Side-chain changes in a nanobody against a Mailhella phage tail assembly protein

The target was a phage tail assembly protein from Mailhella, possibly a single domain of it.

Target sequence: MNDVTPVTVTLNYPVQFGDELVTELKFTRRVRFSDMVDASAGALSMGDMARIIGRLTGQDRQVIMRLEGDDIARVMEAATPFLGSGRTTGE

Starting nanobody (VHH), numbered sequentially rather than by an antibody scheme: QVQLQESGGGLVQAGGSLRLSCTASGRTSGITTVGWFRQAPGKDREFVAAIYLRGNTPDNAGSVKGRFTISRDNAKNTVYLQMNSLKPEDTAVYYCAALVRTGSSVFDLELYWGQGTQVTVSS

Structure prediction before any mutation:
Amino acid sequence: MNDVTPVTVTLNYPVQFGDELVTELKFTRRVRFSDMVDASAGALSMGDMARIIGRLTGQDRQVIMRLEGDDIARVMEAATPFLGSGRTTGE
Amino acid sequence: QVQLQESGGGLVQAGGSLRLSCTASGRTSGITTVGWFRQAPGKDREFVAAIYLRGNTPDNAGSVKGRFTISRDNAKNTVYLQMNSLKPEDTAVYYCAALVRTGSSVFDLELYWGQGTQVTVSS
């Protein structure tokens, strides 16, 4: 049962990836520990974030790495609810 | 600032059991998740199991579901991976990892890794 509300970010600057023009990113699930499988030790890098956001949106990490202009900030802001830890009640 | 020490690895016959332990020390109050990854020679690292410390909620990879159980002992800052019905394909170095929240921003996260413990399952 899916009980998370998807969030769609329509890109101001669509990203060409292969033969596909990616015009939106859709977040459908929260992050899981398994999404960290290839992350570096220490603070998560921008590359780590691109892989994680790619998994959450079903896009290749290169799509995330090629975001332009204000889409970078817009996508990172939209990702925030989906990157939270397992929080307790009351939040 | 978090150190992770794995123990409990070794050699076991197929069908046997092992229990891995991961003990955290240092600034452990920020740990939100502890789990296990494994890497066999020549293969990519893969997720095995995790426990989210809020609520003690386990999460297991499909390949080990029903055979491995993750649990924790808060009093000892220790997470356990009980591995039952072991198969030769479970042979790998098992790494403990911990996710630590370091601040109030969603991006204030750090990942710590243990040194690994070898598990070898003979047929």
């Amino acid at each position: 049962m899916n009980d998370v509300t998807p969030v769609t970010v329509t890109l101001n600057y669509p990203v060409q990836f292969g033969d596909e023009l990616v015009t939106e990113l859709k977040f459908t699930r929260r992050v899981r520990f398994s999404d960290m499988v290839d992350a570096s030790a220490g603070a998560l890098s921008m590359g780590d974030m691109a892989r994680i956001i790619g998994r959450l949106t079903g896009q290749d990490r290169q799509v995330i790495m090629r975001l332009e202009g204000d889409d970078i900030a817009r996508v990172m802001e939209a990702a925030t609810p989906f990157l939270g830890s397992g929080r307790t009640t009351g939040e | 600032q978090v150190q992770l020490q794995e123990s409990g690895g070794g050699l076991v016959q197929a069908g046997g059991s092992l229990r891995l332990s991961c003990t955290a020390s240092g600034r452990t109050s920020g740990i939100t998740t502890v789990g296990w990854f494994r890497q066999a020679p020549g293969k990519d690292r893969e997720f095995v199991a995790a426990i989210y410390l809020r609520g003690n909620t386990p999460d297991n990879a499909g390949s080990v579901k029903g055979r491995f159980t993750i649990s924790r002992d808060n009093a000892k800052n220790t997470v356990y991976l009980q591995m039952n019905s072991l198969k030769p394909e479970d042979t790998a170095v098992y790494y403990c990892a911990a996710l630590v929240r370091t601040g109030s921003s969603v991006f204030d996260l750090e990942l710590y890794w243990g040194q690994g413990t070898q598990v070898t399952v003979s047929s």

Every structure and binding effect described here was computed, and none was measured.

The first candidate changed G to R at position 35 in the binder's CDR1, and was predicted to weaken binding greatly. G35 had only grazed target F33, and with arginine the nanobody could not be placed reliably. Glycine has no side chain, so there was probably no room for a long, charged one. The starting sequence remained the working design.

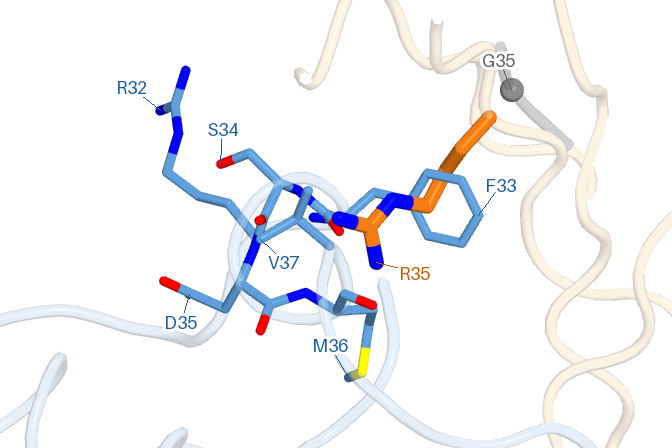
G to R at position 35, overlaid on the earlier pose near target F33 and M36, with the old residue gray, the new side chain orange and target residues blue. In every panel, a dashed line is a polar contact in that particular model; a bond that most other predictions lack is treated as absent in the text.

Changing D to W at position 59 in CDR2 lowered predicted affinity. The aspartate had formed a salt bridge with target R32, whereas tryptophan found no lasting partner. Losing the charge pair was the likely cost, and D59 stayed.

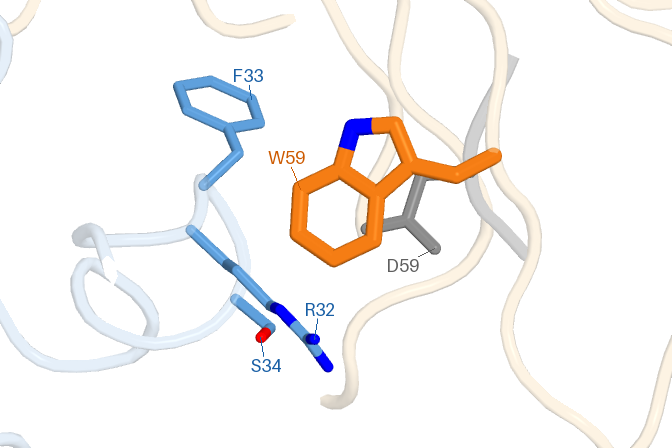
D to W at position 59, beside target R32, F33 and S34.

With F to M at position 107 in CDR3, predicted binding was about the same. Phenylalanine had rested against target M49 and M76, while methionine kept only M49. A flexible hydrophobic side chain apparently served about as well as the ring, but the change was not adopted.

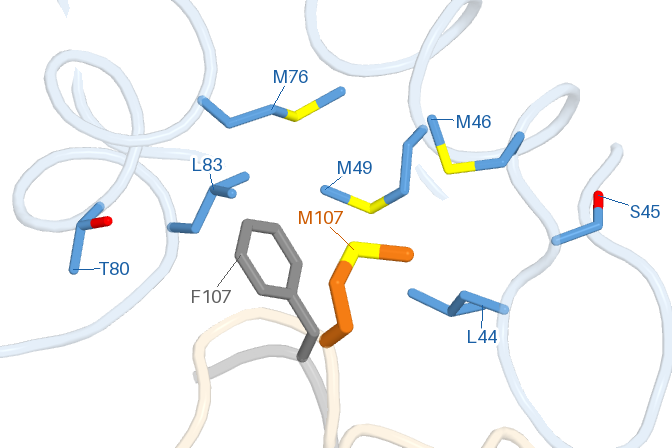
F to M at position 107, with target M49, M76, T80 and L83.

L to E at position 109, also in CDR3, left predicted affinity essentially unchanged. Leucine had packed against target L44, and glutamate merely brushed the target loop from G42 to L44. That hydrophobic contact seemed to contribute little. The working design kept L109.

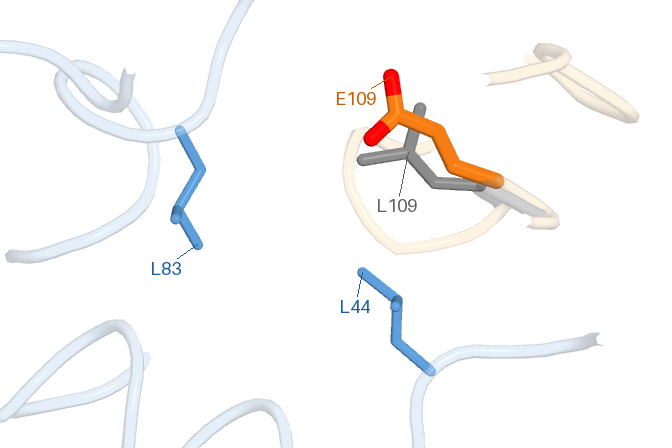
L to E at position 109, near target L44 and L83.

The next candidate combined G to L at position 35 with L to F at position 99 in CDR3, and was a much poorer predicted binder. Both original residues had lightly touched target F33, with L99 also near target M36, and the variant had no dependable binding orientation. Crowding at position 35 would fit the arginine result, although neither change was tested alone.

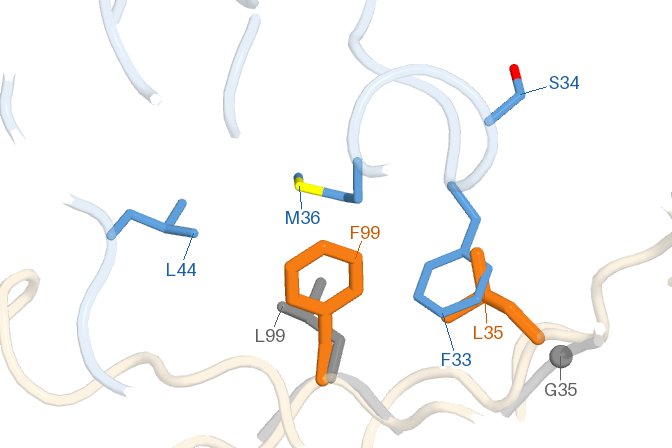
G to L at position 35 and L to F at position 99, overlaid on the earlier pose by target F33 and M36.

Y to F at position 52 in CDR2, together with L to D at position 111 in CDR3, gave far lower predicted affinity. Y52 had packed against target F33 and hydrogen-bonded to its backbone. L111 had contacted target F33 and A39 and made a backbone hydrogen bond with target G42. No convincing complex emerged. Removing the tyrosine hydroxyl, putting a charge against a nonpolar surface, or both could have been responsible.

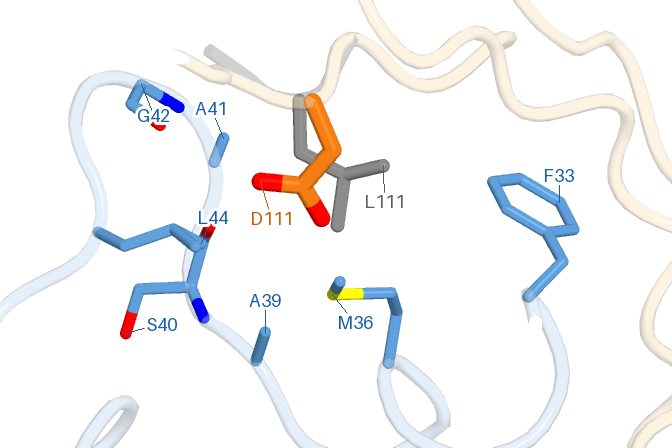
L to D at position 111, superimposed on the earlier pose with target F33, A39 and G42.

L to F at position 111 was predicted to strengthen binding. Phenylalanine kept leucine's contacts with target F33, A39 and G42 and also reached target M36, suggesting that the larger ring filled this hydrophobic patch more completely. Elsewhere, binder R101 gained a hydrogen bond to the backbone of target L83, binder Y112 met target G42, and binder W113 met target V37, while binder F107 lost touch with target M49. This candidate became the working design.

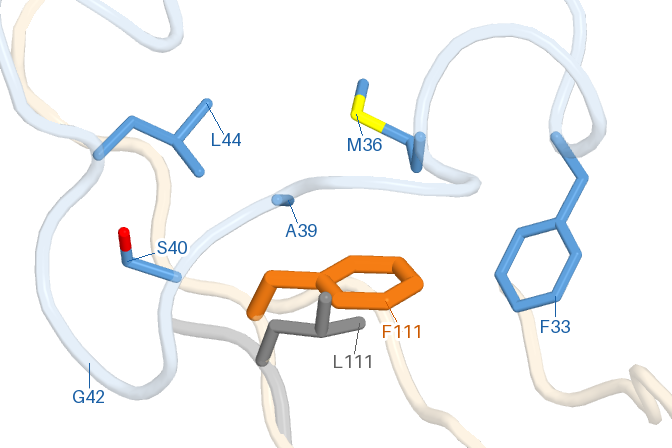
L to F at position 111, among target F33, M36, A39 and G42.

Pairing G to R at position 35 with A to L at position 50 in CDR2 made a far poorer predicted binder. A50 had sat against target F33, which G35 also skimmed, and the variant could not be positioned with confidence. Both small residues plausibly left space for the target's ring. Arginine alone had already been very damaging, so the effect of L50 remained unknown.

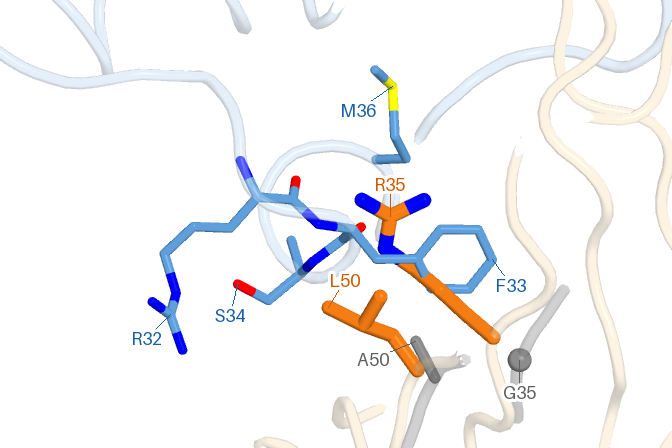
G to R at position 35 and A to L at position 50, overlaid on the earlier pose around target F33 and S34.

G to L at position 55 in CDR2, plus F to D at position 111, was predicted to weaken binding severely. G55 had had no consistent target contact, whereas F111 had lain against target F33, M36 and A39. The modelled placement became unreliable. Aspartate at 111 was again a suspect, since burying a carboxylate is costly, but replacing glycine might also have strained CDR2.

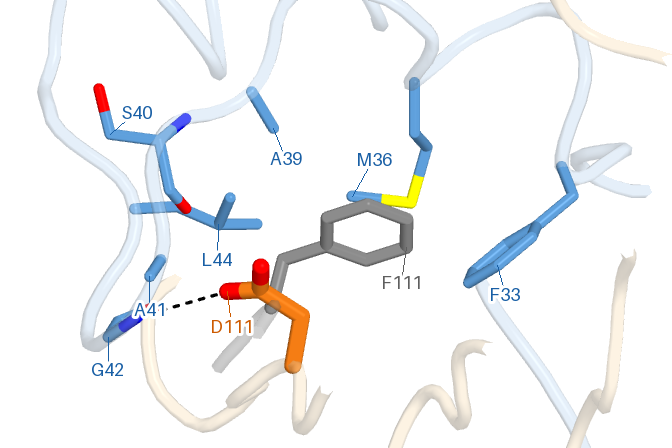
F to D at position 111, with target F33, M36 and A39.

R to H at position 54 in CDR2, combined with F to A at position 111, lowered predicted affinity sharply. R54 had hydrogen-bonded to the backbone of target R87 and leaned on target T88, while histidine scarcely reached R87. Alanine kept the backbone bond to target G42 but lost the ring's packing, and binder Y112 also lost contact with G42. This candidate alone could not apportion the damage.

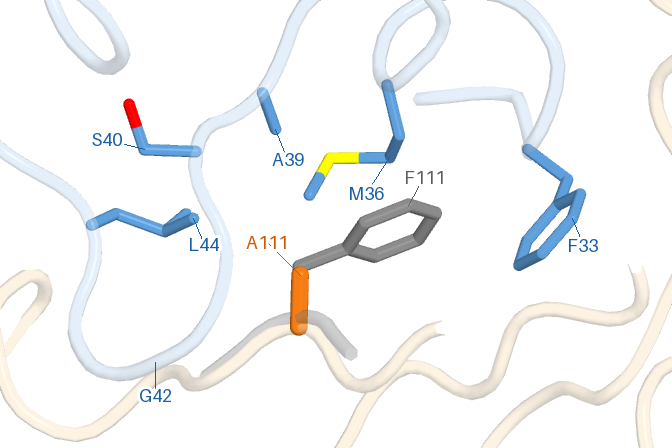
F to A at position 111, near target F33, M36, A39 and G42.

A candidate carrying L to I at position 109 and F to Q at position 111 was a much poorer predicted binder. In the working design, L109 had touched target L44 and L83 and shared a backbone hydrogen bond with L44. The variant gave no trustworthy arrangement to compare. Polar glutamine probably suited the patch around target F33 poorly, though a contribution from the beta-branched isoleucine could not be excluded.

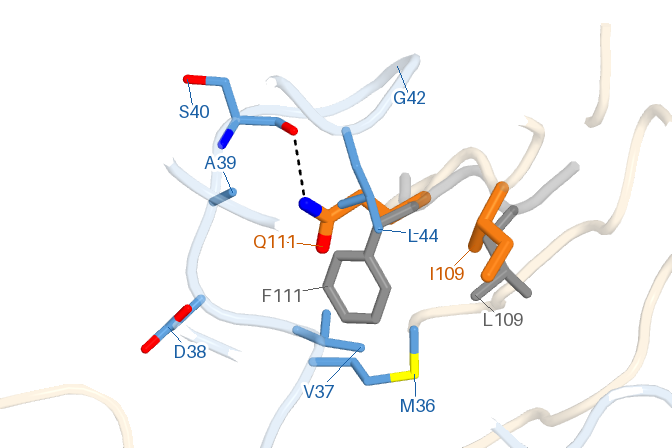
L to I at position 109 and F to Q at position 111, with target M36, A39, G42 and L44.

On its own, F to S at position 111 was predicted to weaken binding greatly. With a small polar side chain replacing the ring that had covered target F33, M36 and A39, the nanobody had no well-defined placement. A change at this position was therefore enough to unsettle the modelled complex.

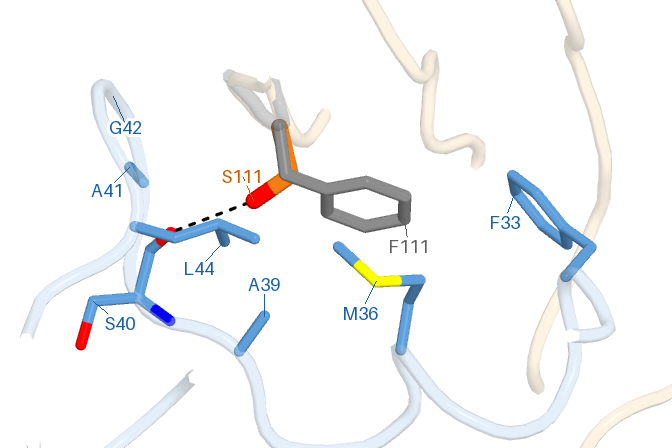
F to S at position 111, beside target F33, M36 and A39.

F to A at position 111, this time alone, also gave far lower predicted affinity. The backbone bond to target G42 survived, but packing against target F33, M36 and A39 disappeared, as did binder Y112's contact with G42. Since alanine added neither charge nor polarity, the position appeared to need hydrophobic bulk itself. F111 stayed in the working design.

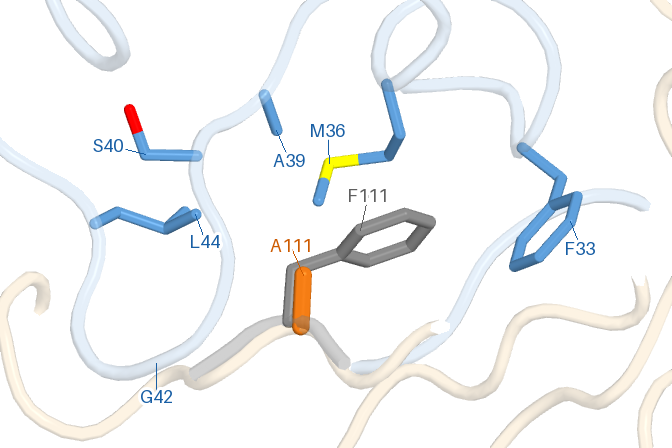
F to A at position 111, with target F33, M36, G42 and L44.

Changing R to K at position 54 made little difference to predicted binding. Lysine kept the positive charge but held none of arginine's contacts with target R87 and T88, which suggested that those contacts were dispensable. R54 was retained.

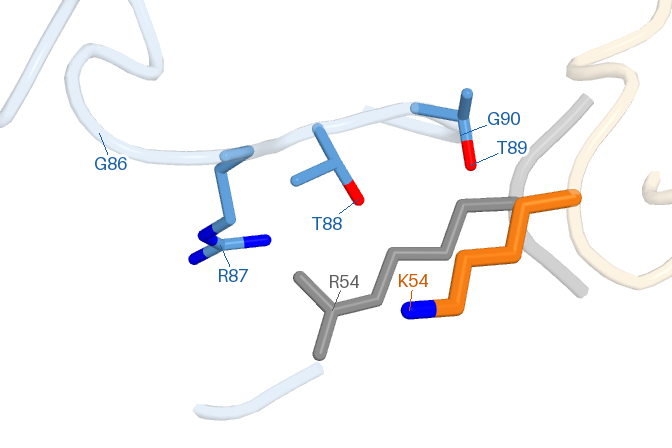
R to K at position 54, alongside target G86 through G90.

R to S at position 54, with D to W at position 59, produced a poorer predicted binder. Serine gave up target R87 and T88 and only grazed target T89, which binder Y52 now contacted. Tryptophan replaced the salt bridge to target R32 with a glancing touch. The earlier single changes pointed to position 59 as the likelier cause, although serine was never tested separately.

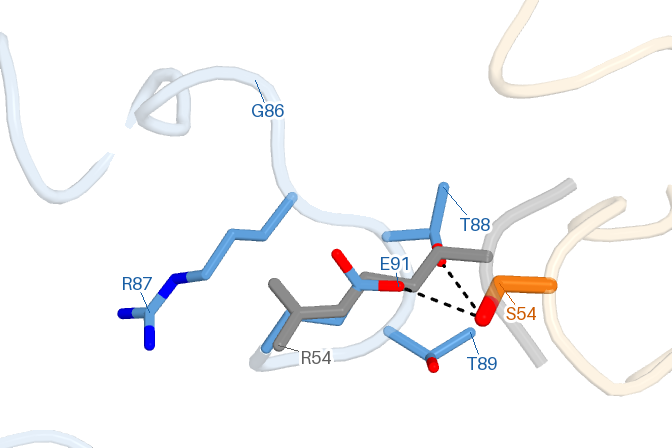
R to S at position 54, near target R87, T88 and T89.

After L to W at position 99, predicted affinity stayed roughly level. Leucine had packed against target M36, while tryptophan spread across target V31, R32, F33 and M36, and binder W113 lost its contact with target A41. The contacts did not clearly explain why the broader packing brought no benefit. L99 was kept.

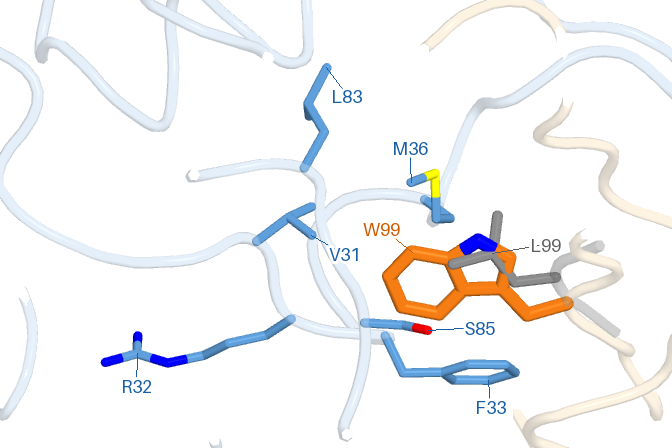
L to W at position 99, with target V31, R32, F33 and M36.

R to Q at position 101 and L to R at position 109, both in CDR3, were together predicted to strengthen binding. R101 had hydrogen-bonded to the backbone of target L83 and rested on target S85, whereas glutamine made no persistent contact. R109 gave up leucine's packing, kept the backbone bond with target L44, and formed its own hydrogen bond to the L83 backbone. Binder F107 gained packing against target M49 and L83, while binder W113 lost target A41. Arginine's long, hydrogen-donating side chain suits an exposed backbone, and reaching L83 from position 109 may have seated CDR3 better, but neither change could be credited alone. Both were carried forward.

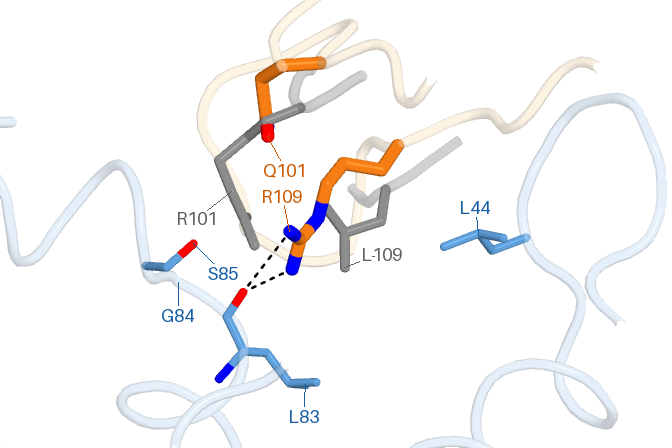
R to Q at position 101 and L to R at position 109, near target L44, L83, G84 and S85.

That candidate was the best overall, carrying L to F at position 111, R to Q at position 101 and L to R at position 109. It was a far better predicted binder than the starting nanobody, although confidence in its modelled interface was only moderate.

Final sequence: QVQLQESGGGLVQAGGSLRLSCTASGRTSGITTVGWFRQAPGKDREFVAAIYLRGNTPDNAGSVKGRFTISRDNAKNTVYLQMNSLKPEDTAVYYCAALVQTGSSVFDREFYWGQGTQVTVSS

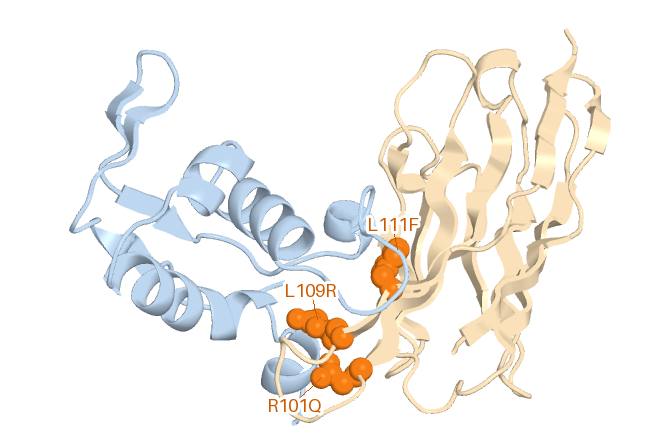
The whole final complex, with the target pale blue, the binder pale orange and the side chains that differ from the start as orange spheres.

The predictions favored, above all, a close hydrophobic fit around target F33 and neighboring M36 and A39. In the final model, binder T33, F37, F47, A50, A97, L99 and F111 surrounded that target ring, while binder Y52 hydrogen-bonded to its backbone. Position 111 called for a large nonpolar side chain, with phenylalanine preferred to leucine.

Along the rest of CDR3, the favored design placed hydrophobic V106 and F107 against the target surface formed by M49, M76, T80 and L83, and methionine had earlier been tolerated at 107. It also paired R109 with Q101 and held the target loop through backbone hydrogen bonds from 109 to L44 and from 111 to G42. In CDR2, aspartate was preferred to tryptophan at 59, although its salt bridge to target R32 was not among the final model's contacts, and position 54 accepted arginine or lysine.

The predictions argued against small, polar or acidic residues at 111, and against bulky replacements for glycine at 35. Extra size near target F33 helped at 111 but did nothing at 99, so the models favored bulk only where the fit appeared to need it.